Designing a nanobody against a DUF971 domain-containing protein

The target is a DUF971 domain-containing protein from Myxococcia: MRKDEGQLPSKIEQRDARTLSIIWADGIESLIDVRALRLACGCANCVDEWSGDALLAPHSVPSDIAPVGIQSVGRYAIQIDWSDGHSTGIYPFERLRKLADDGLLEAQATKTDGLTNGAS

The starting nanobody, numbered sequentially along its chain, is: QVKLEESGGGLVQAGGSLRLSCAASERLFDDYAMAWFRQAPGAEREFVAVIRWLFDIIYYADSVKGRFTISRDNAKVTVYLQMNNLKREDTAVYFCAVTESPLRTPRPENFDYWGQGTQVTVSS

The predicted pose of the binder on its target:
């Protein structure tokens, strides 16, 4: 086992209806918006394997989307069952950590919320 | 054969707190889930909270989110349920349960071993 086990979760907890918390072995906490996480699904139904284009339309994901089941996949990922019936999403921990560190799993202002100038 | 022993139940006034414990008689596997279920008189057993040992994956029934916290002892096969802001509808027998199987939906039929239960009674 490598010494970089600090990149593995030590705890994964649903904090409230919208928030999944991951505490990593290095002690960092990522607070993850569950809708952002659903929109970040990388499975073949949500992302075209050949082009990398998003197949999942953001408006097709309900504002009240929630995880209804979470299980580990080996020691490298979680798989989430979603309230919209989607269950093919596997989230490797390395990817989760990168997305969270990049601020891509926070609740995002939509285009209708106004003055955000960042790229999505 | 695994034995589970619950403790910490009792009578408490509404708004109060209790802490339940459940100890397993032996180490099961490197990874397993332990859960709390409860059964009010005349009702079916319902899910309360679950923790899976690998990565401490934790989630709760909607009725207890924000009030109950499940945790575990790192050195023992023991789980705790901290119950805060207790309400009259939390009155039930609380059961500890264990499964070594992958846990998608925490239903009673998915758990292999059960404790005998501990009574929690919340008075007005």
């Amino acid at each position: 086992m490598r010494k970089d086990e600090g990149q593995l979760p030590s705890k994964i907890e649903q904090r409230d209806a919208r928030t999944l918390s991951i505490i990593w072995a290095d002690g960092i906490e990522s607070l993850i918006d569950v809708r952002a996480l659903r929109l970040a699904c990388g499975c073949a139904n949500c992302v075209d394997e050949w082009s990398g284009d998003a197949l999942l339309a953001p408006h097709s994901v309900p504002s009240d989307i929630a995880p209804v089941g979470i299980q580990s996949v080996g020691r490298y990922a979680i798989q989430i069952d979603w309230s919209d019936g989607h269950s093919t999403g596997i989230y490797p921990f390395e990817r989760l950590r990168k997305l969270a560190d990049d601020g891509l799993l926070e609740a995002q202002a939509t285009k209708t919320d106004g003055l955000t100038n960042g790229a999505s | 054969q695994v034995k589970l022993e619950e403790s910490g139940g009792g009578l408490v006034q509404a708004g109060g707190s209790l802490r339940l414990s459940c100890a397993a008689s032996e180490r099961l596997f490197d990874d397993y889930a332990m859960a709390w279920f409860r059964q009010a008189p005349g009702a079916e057993r319902e899910f309360v909270a679950v923790i899976r040992w690998l990565f401490d994956i934790i989630y709760y029934a909607d009725s207890v989110k924000g009030r109950f916290t499940i945790s575990r002892d790192n050195a023992k096969v023991t789980v705790y349920l901290q119950m805060n802001n207790l309400k009259r509808e939390d009155t039930a027998v609380y059961f500890c349960a264990v499964t070594e199987s992958p846990l998608r939906t925490p239903r009673p039929e998915n758990f292999d071993y059960w404790g005998q239960g501990t009574q929690v009674t919340v008075s007005s």

Every structure and effect on binding here is a computed prediction, not a measurement.

Does F55G make the binder stick better to the target? No, predicted binding is far worse. In the binder's CDR2 loop, F55 nestles against the target's P9, S72, R75 and F93, while its backbone hydrogen bonds to the target's I12. With glycine, no reliable bound arrangement emerges, which suggests the ring is an anchor. The starting design remains the running best.

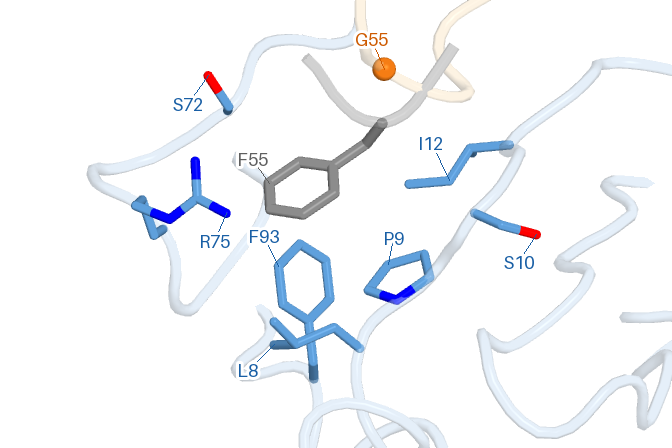
F55G overlaid on the earlier pose near target P9, R75 and F93, with the old side chain gray, the new residue orange and the target blue. These views use one predicted model apiece and draw its polar contacts as dashes; the text goes by what most predictions agree on, which may be fewer bonds.

Does the D56M variant hold on more tightly? Seemingly yes, the predicted grip improves. Aspartate and methionine both lie against the target's K11 and form a backbone hydrogen bond with its I12, so the contacts leave the gain unexplained. Perhaps an uncharged side chain is easier to shield from water here. This variant becomes the running best.

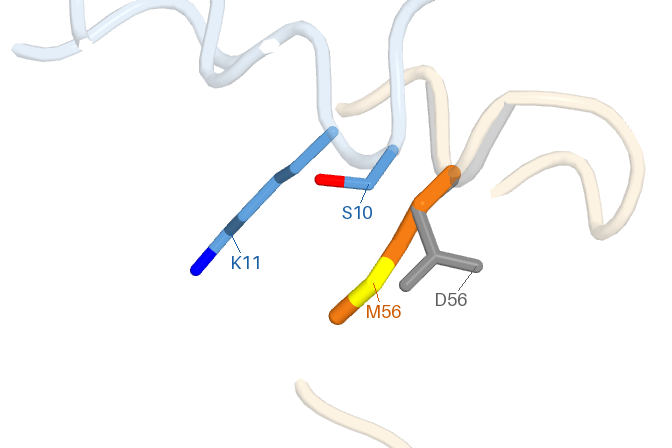
D56M beside target S10 and K11.

Does F55P compromise recognition of the target? Yes, severely in the prediction, and no convincing complex forms. Proline lacks phenylalanine's reach toward the target's P9 and F93. It also stiffens the backbone and has no amide hydrogen to donate, which may disturb the pairing with the target's I12.

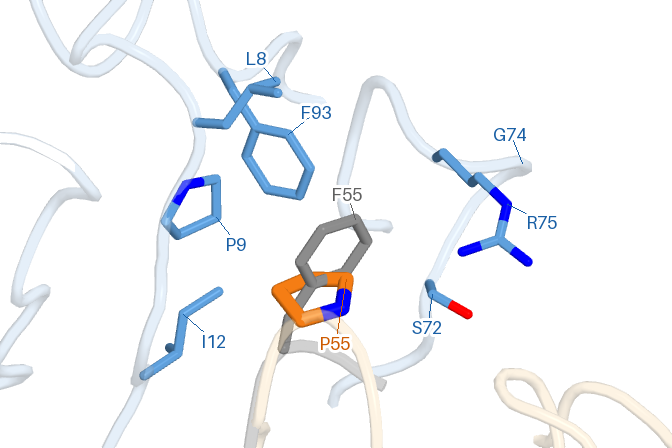
F55P near target P9, I12, R75 and F93.

Do Y59G and R104F together reduce the binder's hold? Yes, the predicted hold falls sharply. Y59 in CDR2 rests on the target's Q14, G69 and I70, whereas glycine makes no lasting contact. R104 in CDR3 forms a salt bridge with the target's D81, which uncharged phenylalanine only grazes. The binder's F55 and Y60 also lose hydrogen bonds. Either swap could be responsible.

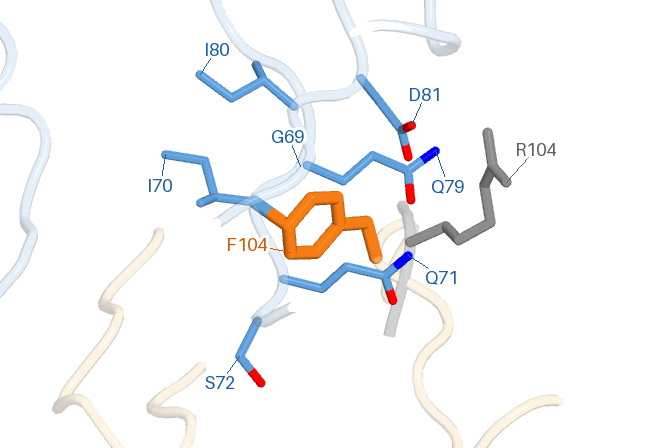
R104F near target Q71, Q79 and D81.

Do L54F and P102N make the binder stick better? No, predicted binding is much worse. Both positions go from glancing contact to something closer: F54 leans on the target's R75, and N102 hydrogen bonds to the backbone of its S72. However, the binder's F55 loses its backbone bond to I12 and its contact with S72. The additions may come at the anchor's expense.

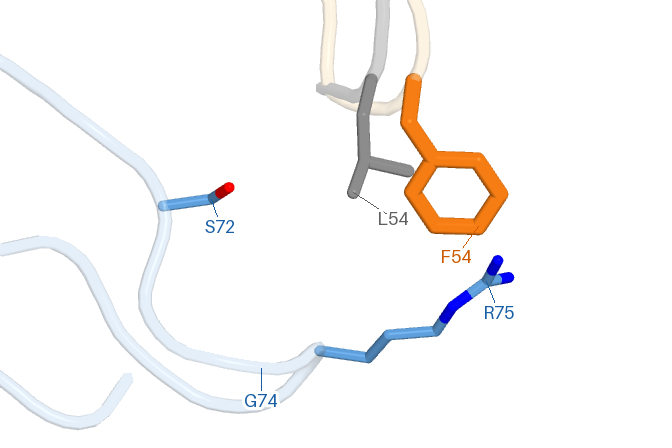
L54F beside target S72, G74 and R75.

Does the L103I variant hold on more tightly? Seemingly not; its predicted grip stays similar. This CDR3 leucine only brushes the target's I70 and Q71. Isoleucine, equally large and oily, gains a backbone hydrogen bond to Q71 without evident benefit. The running best still carries D56M alone.

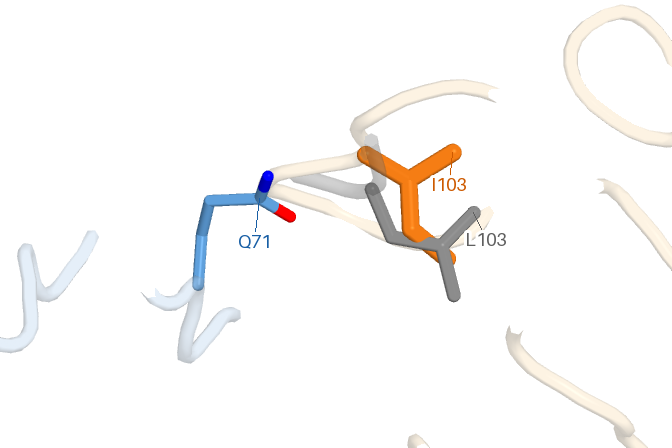
L103I beside target Q71.

Do I57Y and L103F compromise recognition? Yes, predicted recognition suffers badly. The binder's I57 fits against the target's I12 and I70, a natural hydrophobic match, while L103 sits at the margin. With both enlarged to aromatic rings, the binder finds no dependable placement. Crowding at 57 is plausible, but the swaps cannot be separated.

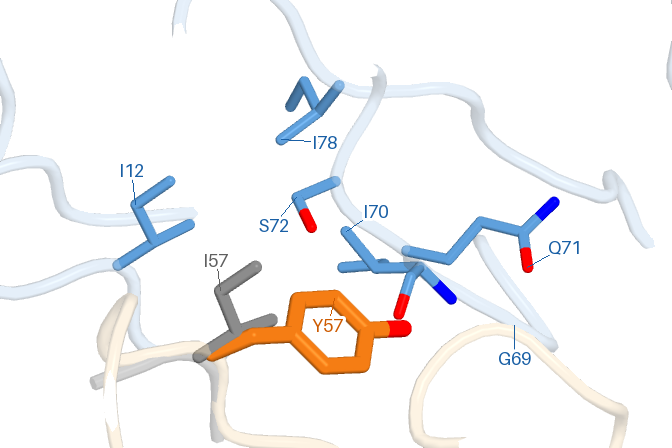
I57Y overlaid on the earlier pose near target I12 and I70.

Do F29S and L103I reduce the hold? No, the predicted hold becomes firmer. Position 29 in CDR1 makes no consistent target contact before or after, and I103 just skims the target's Q71, so the contacts offer no explanation. Since L103I alone makes little difference, F29S probably matters, by itself or in combination, perhaps through loop shape. Both swaps join D56M in the running best.

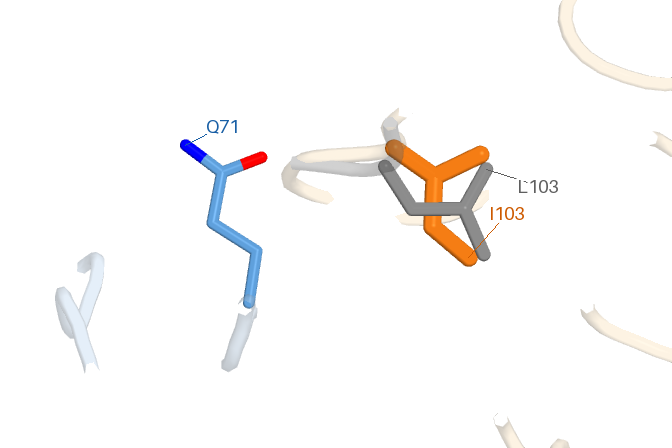
L103I beside target Q71.

Do W53S and M56N make the binder stick better? No, predicted binding stays roughly where it was. Neither tryptophan nor serine at 53 engages the target steadily. N56 keeps methionine's contacts with the target's K11 and I12 and adds a hydrogen bond to the backbone of its S10. This hints that position 56 benefits more from being neutral than from being oily, though W53S clouds the comparison. The running best is unchanged.

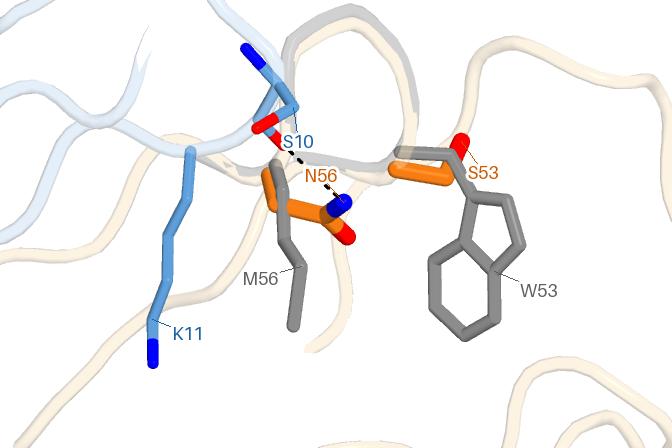
M56N and W53S, with target S10 and K11.

Does the variant with D31F and I58L hold on more tightly? Seemingly not; its predicted grip loosens greatly. D31 in CDR1 lightly touches the target's S72, while phenylalanine finds no stable partner and may leave an oily ring exposed. Like isoleucine, L58 lies against the target's E13 and makes backbone hydrogen bonds with its I12 and Q14. These small contact changes do not account for so large a drop.

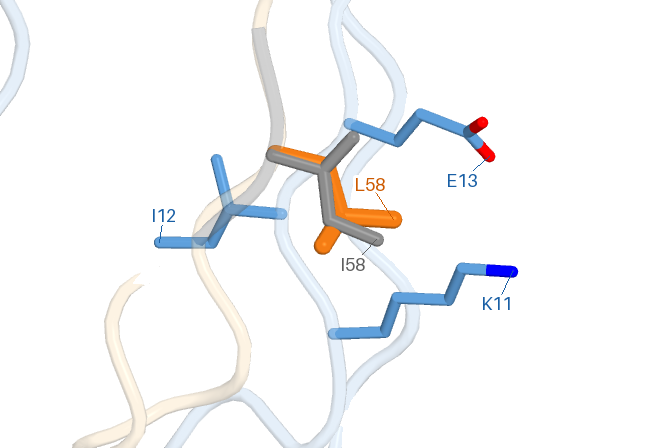
I58L beside target K11, I12 and E13.

Does F55L compromise recognition? Yes, predicted recognition is greatly weakened. Leucine keeps the contact with the target's S72 but loses P9, R75, F93 and the backbone bond to I12. Being hydrophobic is apparently not enough here, and the site seems to need a broad, flat ring.

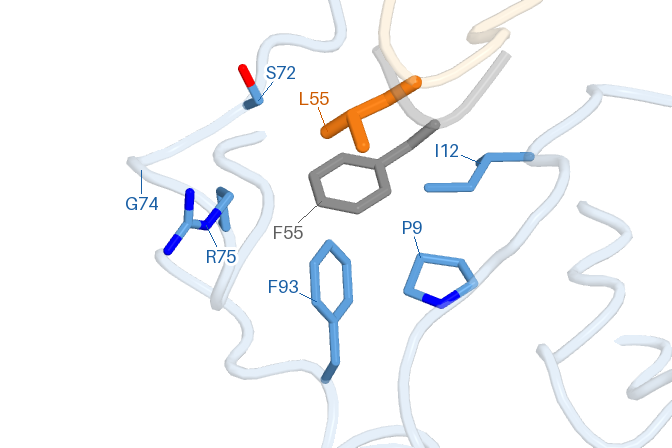
F55L near target P9, S72, R75 and F93.

Do I58H and T105L reduce the hold? Yes, the predicted hold is reduced. H58 keeps isoleucine's backbone bonds and E13 contact and also reaches the target's K11. In CDR3, L105 presses against the target's V68 and D81, which threonine only brushes. Yet the binder's Y60 loses its hydrogen bond to E13, a loss that may outweigh the extra packing. Neither swap can be singled out.

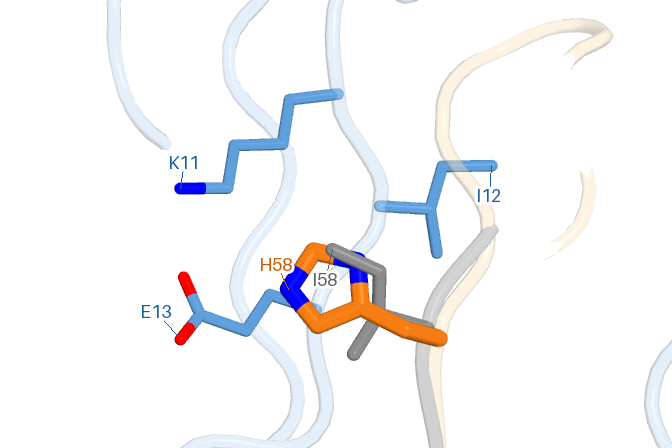
I58H beside target K11, I12 and E13.

Does I58L alone make the binder stick better? No, predicted binding is worse. Its contacts with the target's I12, E13 and Q14 persist, but the binder's Y59 slips away from Q14. Isoleucine branches next to the backbone, which suits an extended strand, while leucine branches farther out and may fit less well. The steeper drop of the earlier pair suggests that D31F adds its own cost.

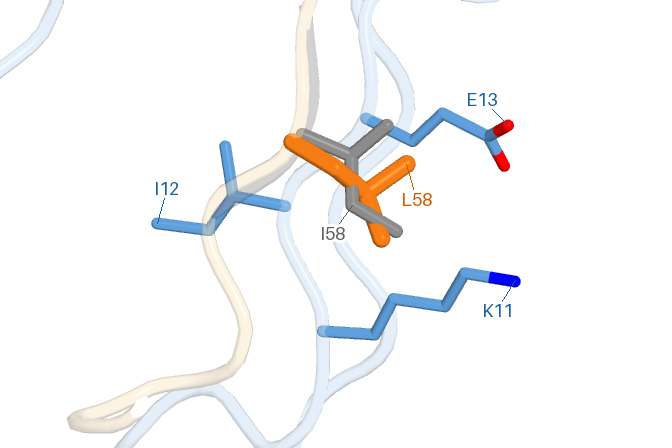
I58L beside target K11, I12 and E13.

Does the I58M variant hold on more tightly? Seemingly not; its predicted grip stays similar. Methionine preserves the backbone bonds to the target's I12 and Q14 and lies across both its K11 and E13. A flexible, unbranched chain may adapt where leucine cannot, so branching next to the backbone appears optional. The running best keeps I58.

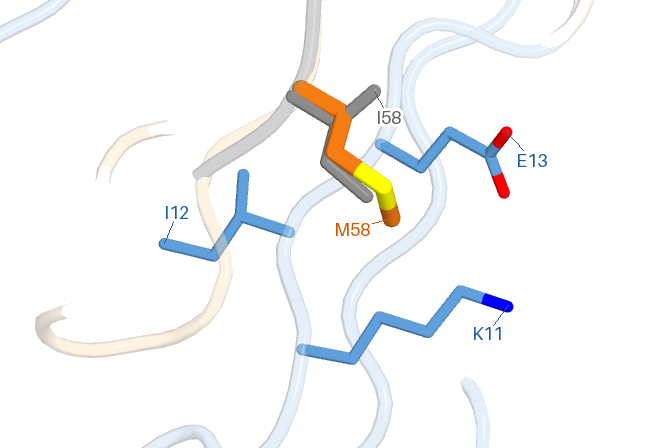
I58M beside target K11, I12 and E13.

Do F55Y and Y59W compromise recognition? Yes, the predicted loss is large. Y55 retains most of phenylalanine's contacts and hydrogen bonds to the backbone of the target's R75, but leaves S72. W59 still covers the target's G69 and I70 but leaves Q14. The added hydroxyl, the larger ring or both may upset a close fit, so staying aromatic is no guarantee.

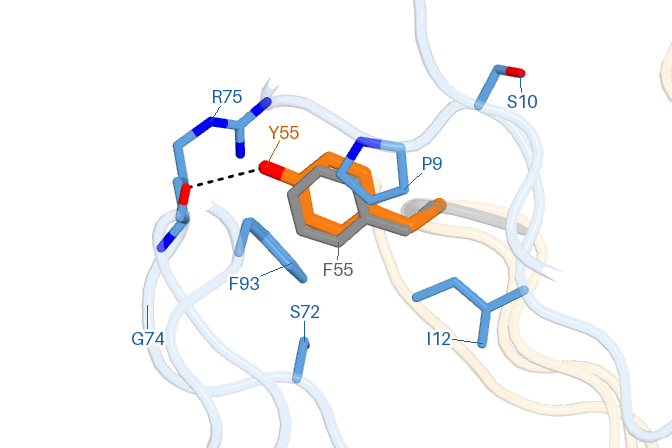
F55Y near target P9, S72, R75 and F93.

Does L54F alone reduce the hold? Yes, the predicted hold drops steeply. Phenylalanine again settles against the target's R75, which leucine only grazes, and the binder's F55 again loses its backbone bond to I12. This swap is enough for a large loss without P102N, probably because the bulky ring nudges its neighbor out of place.

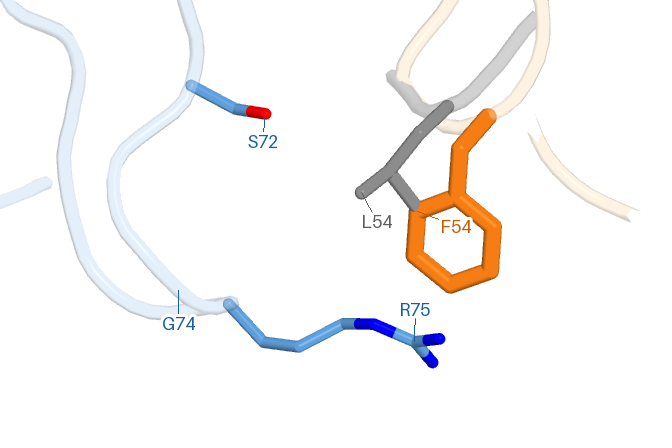
L54F beside target S72, G74 and R75.

The best design overall carries F29S, D56M and L103I, and its predicted binding is far better than at the start, with a confidently modelled interface: QVKLEESGGGLVQAGGSLRLSCAASERLSDDYAMAWFRQAPGAEREFVAVIRWLFMIIYYADSVKGRFTISRDNAKVTVYLQMNNLKREDTAVYFCAVTESPIRTPRPENFDYWGQGTQVTVSS

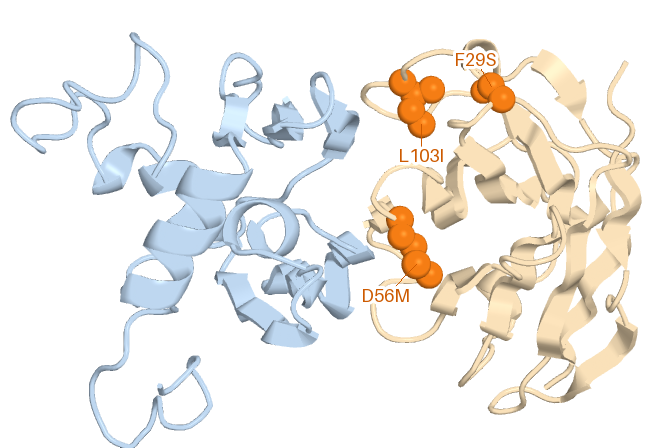
The final complex, with the target pale blue, the binder pale orange and the changed side chains as orange spheres.

For this target, the predictions favor a CDR2 that runs alongside the strand from K11 to Q14, with backbone hydrogen bonds from binder positions 55, 56 and 58. They favor phenylalanine at 55, against the target's P9, S72, R75 and F93, an uncharged residue such as methionine at 56, and isoleucine or methionine at 58.

The best design also keeps I57 against the target's I12 and I70, Y59 over its Q14, G69 and I70, framework Y60 hydrogen bonded to its E13, and positively charged R104 paired with its D81. Positions 57, 59 and 104 change only in paired swaps, so their individual needs are less certain. Away from the interface, serine at 29 is favored, at least alongside I103.

The predictions disfavor glycine, proline or leucine at 55, phenylalanine at 54 and leucine at 58. More broadly, they argue against gaining contacts at the edge of the site while losing hydrogen bonds along the target's strand.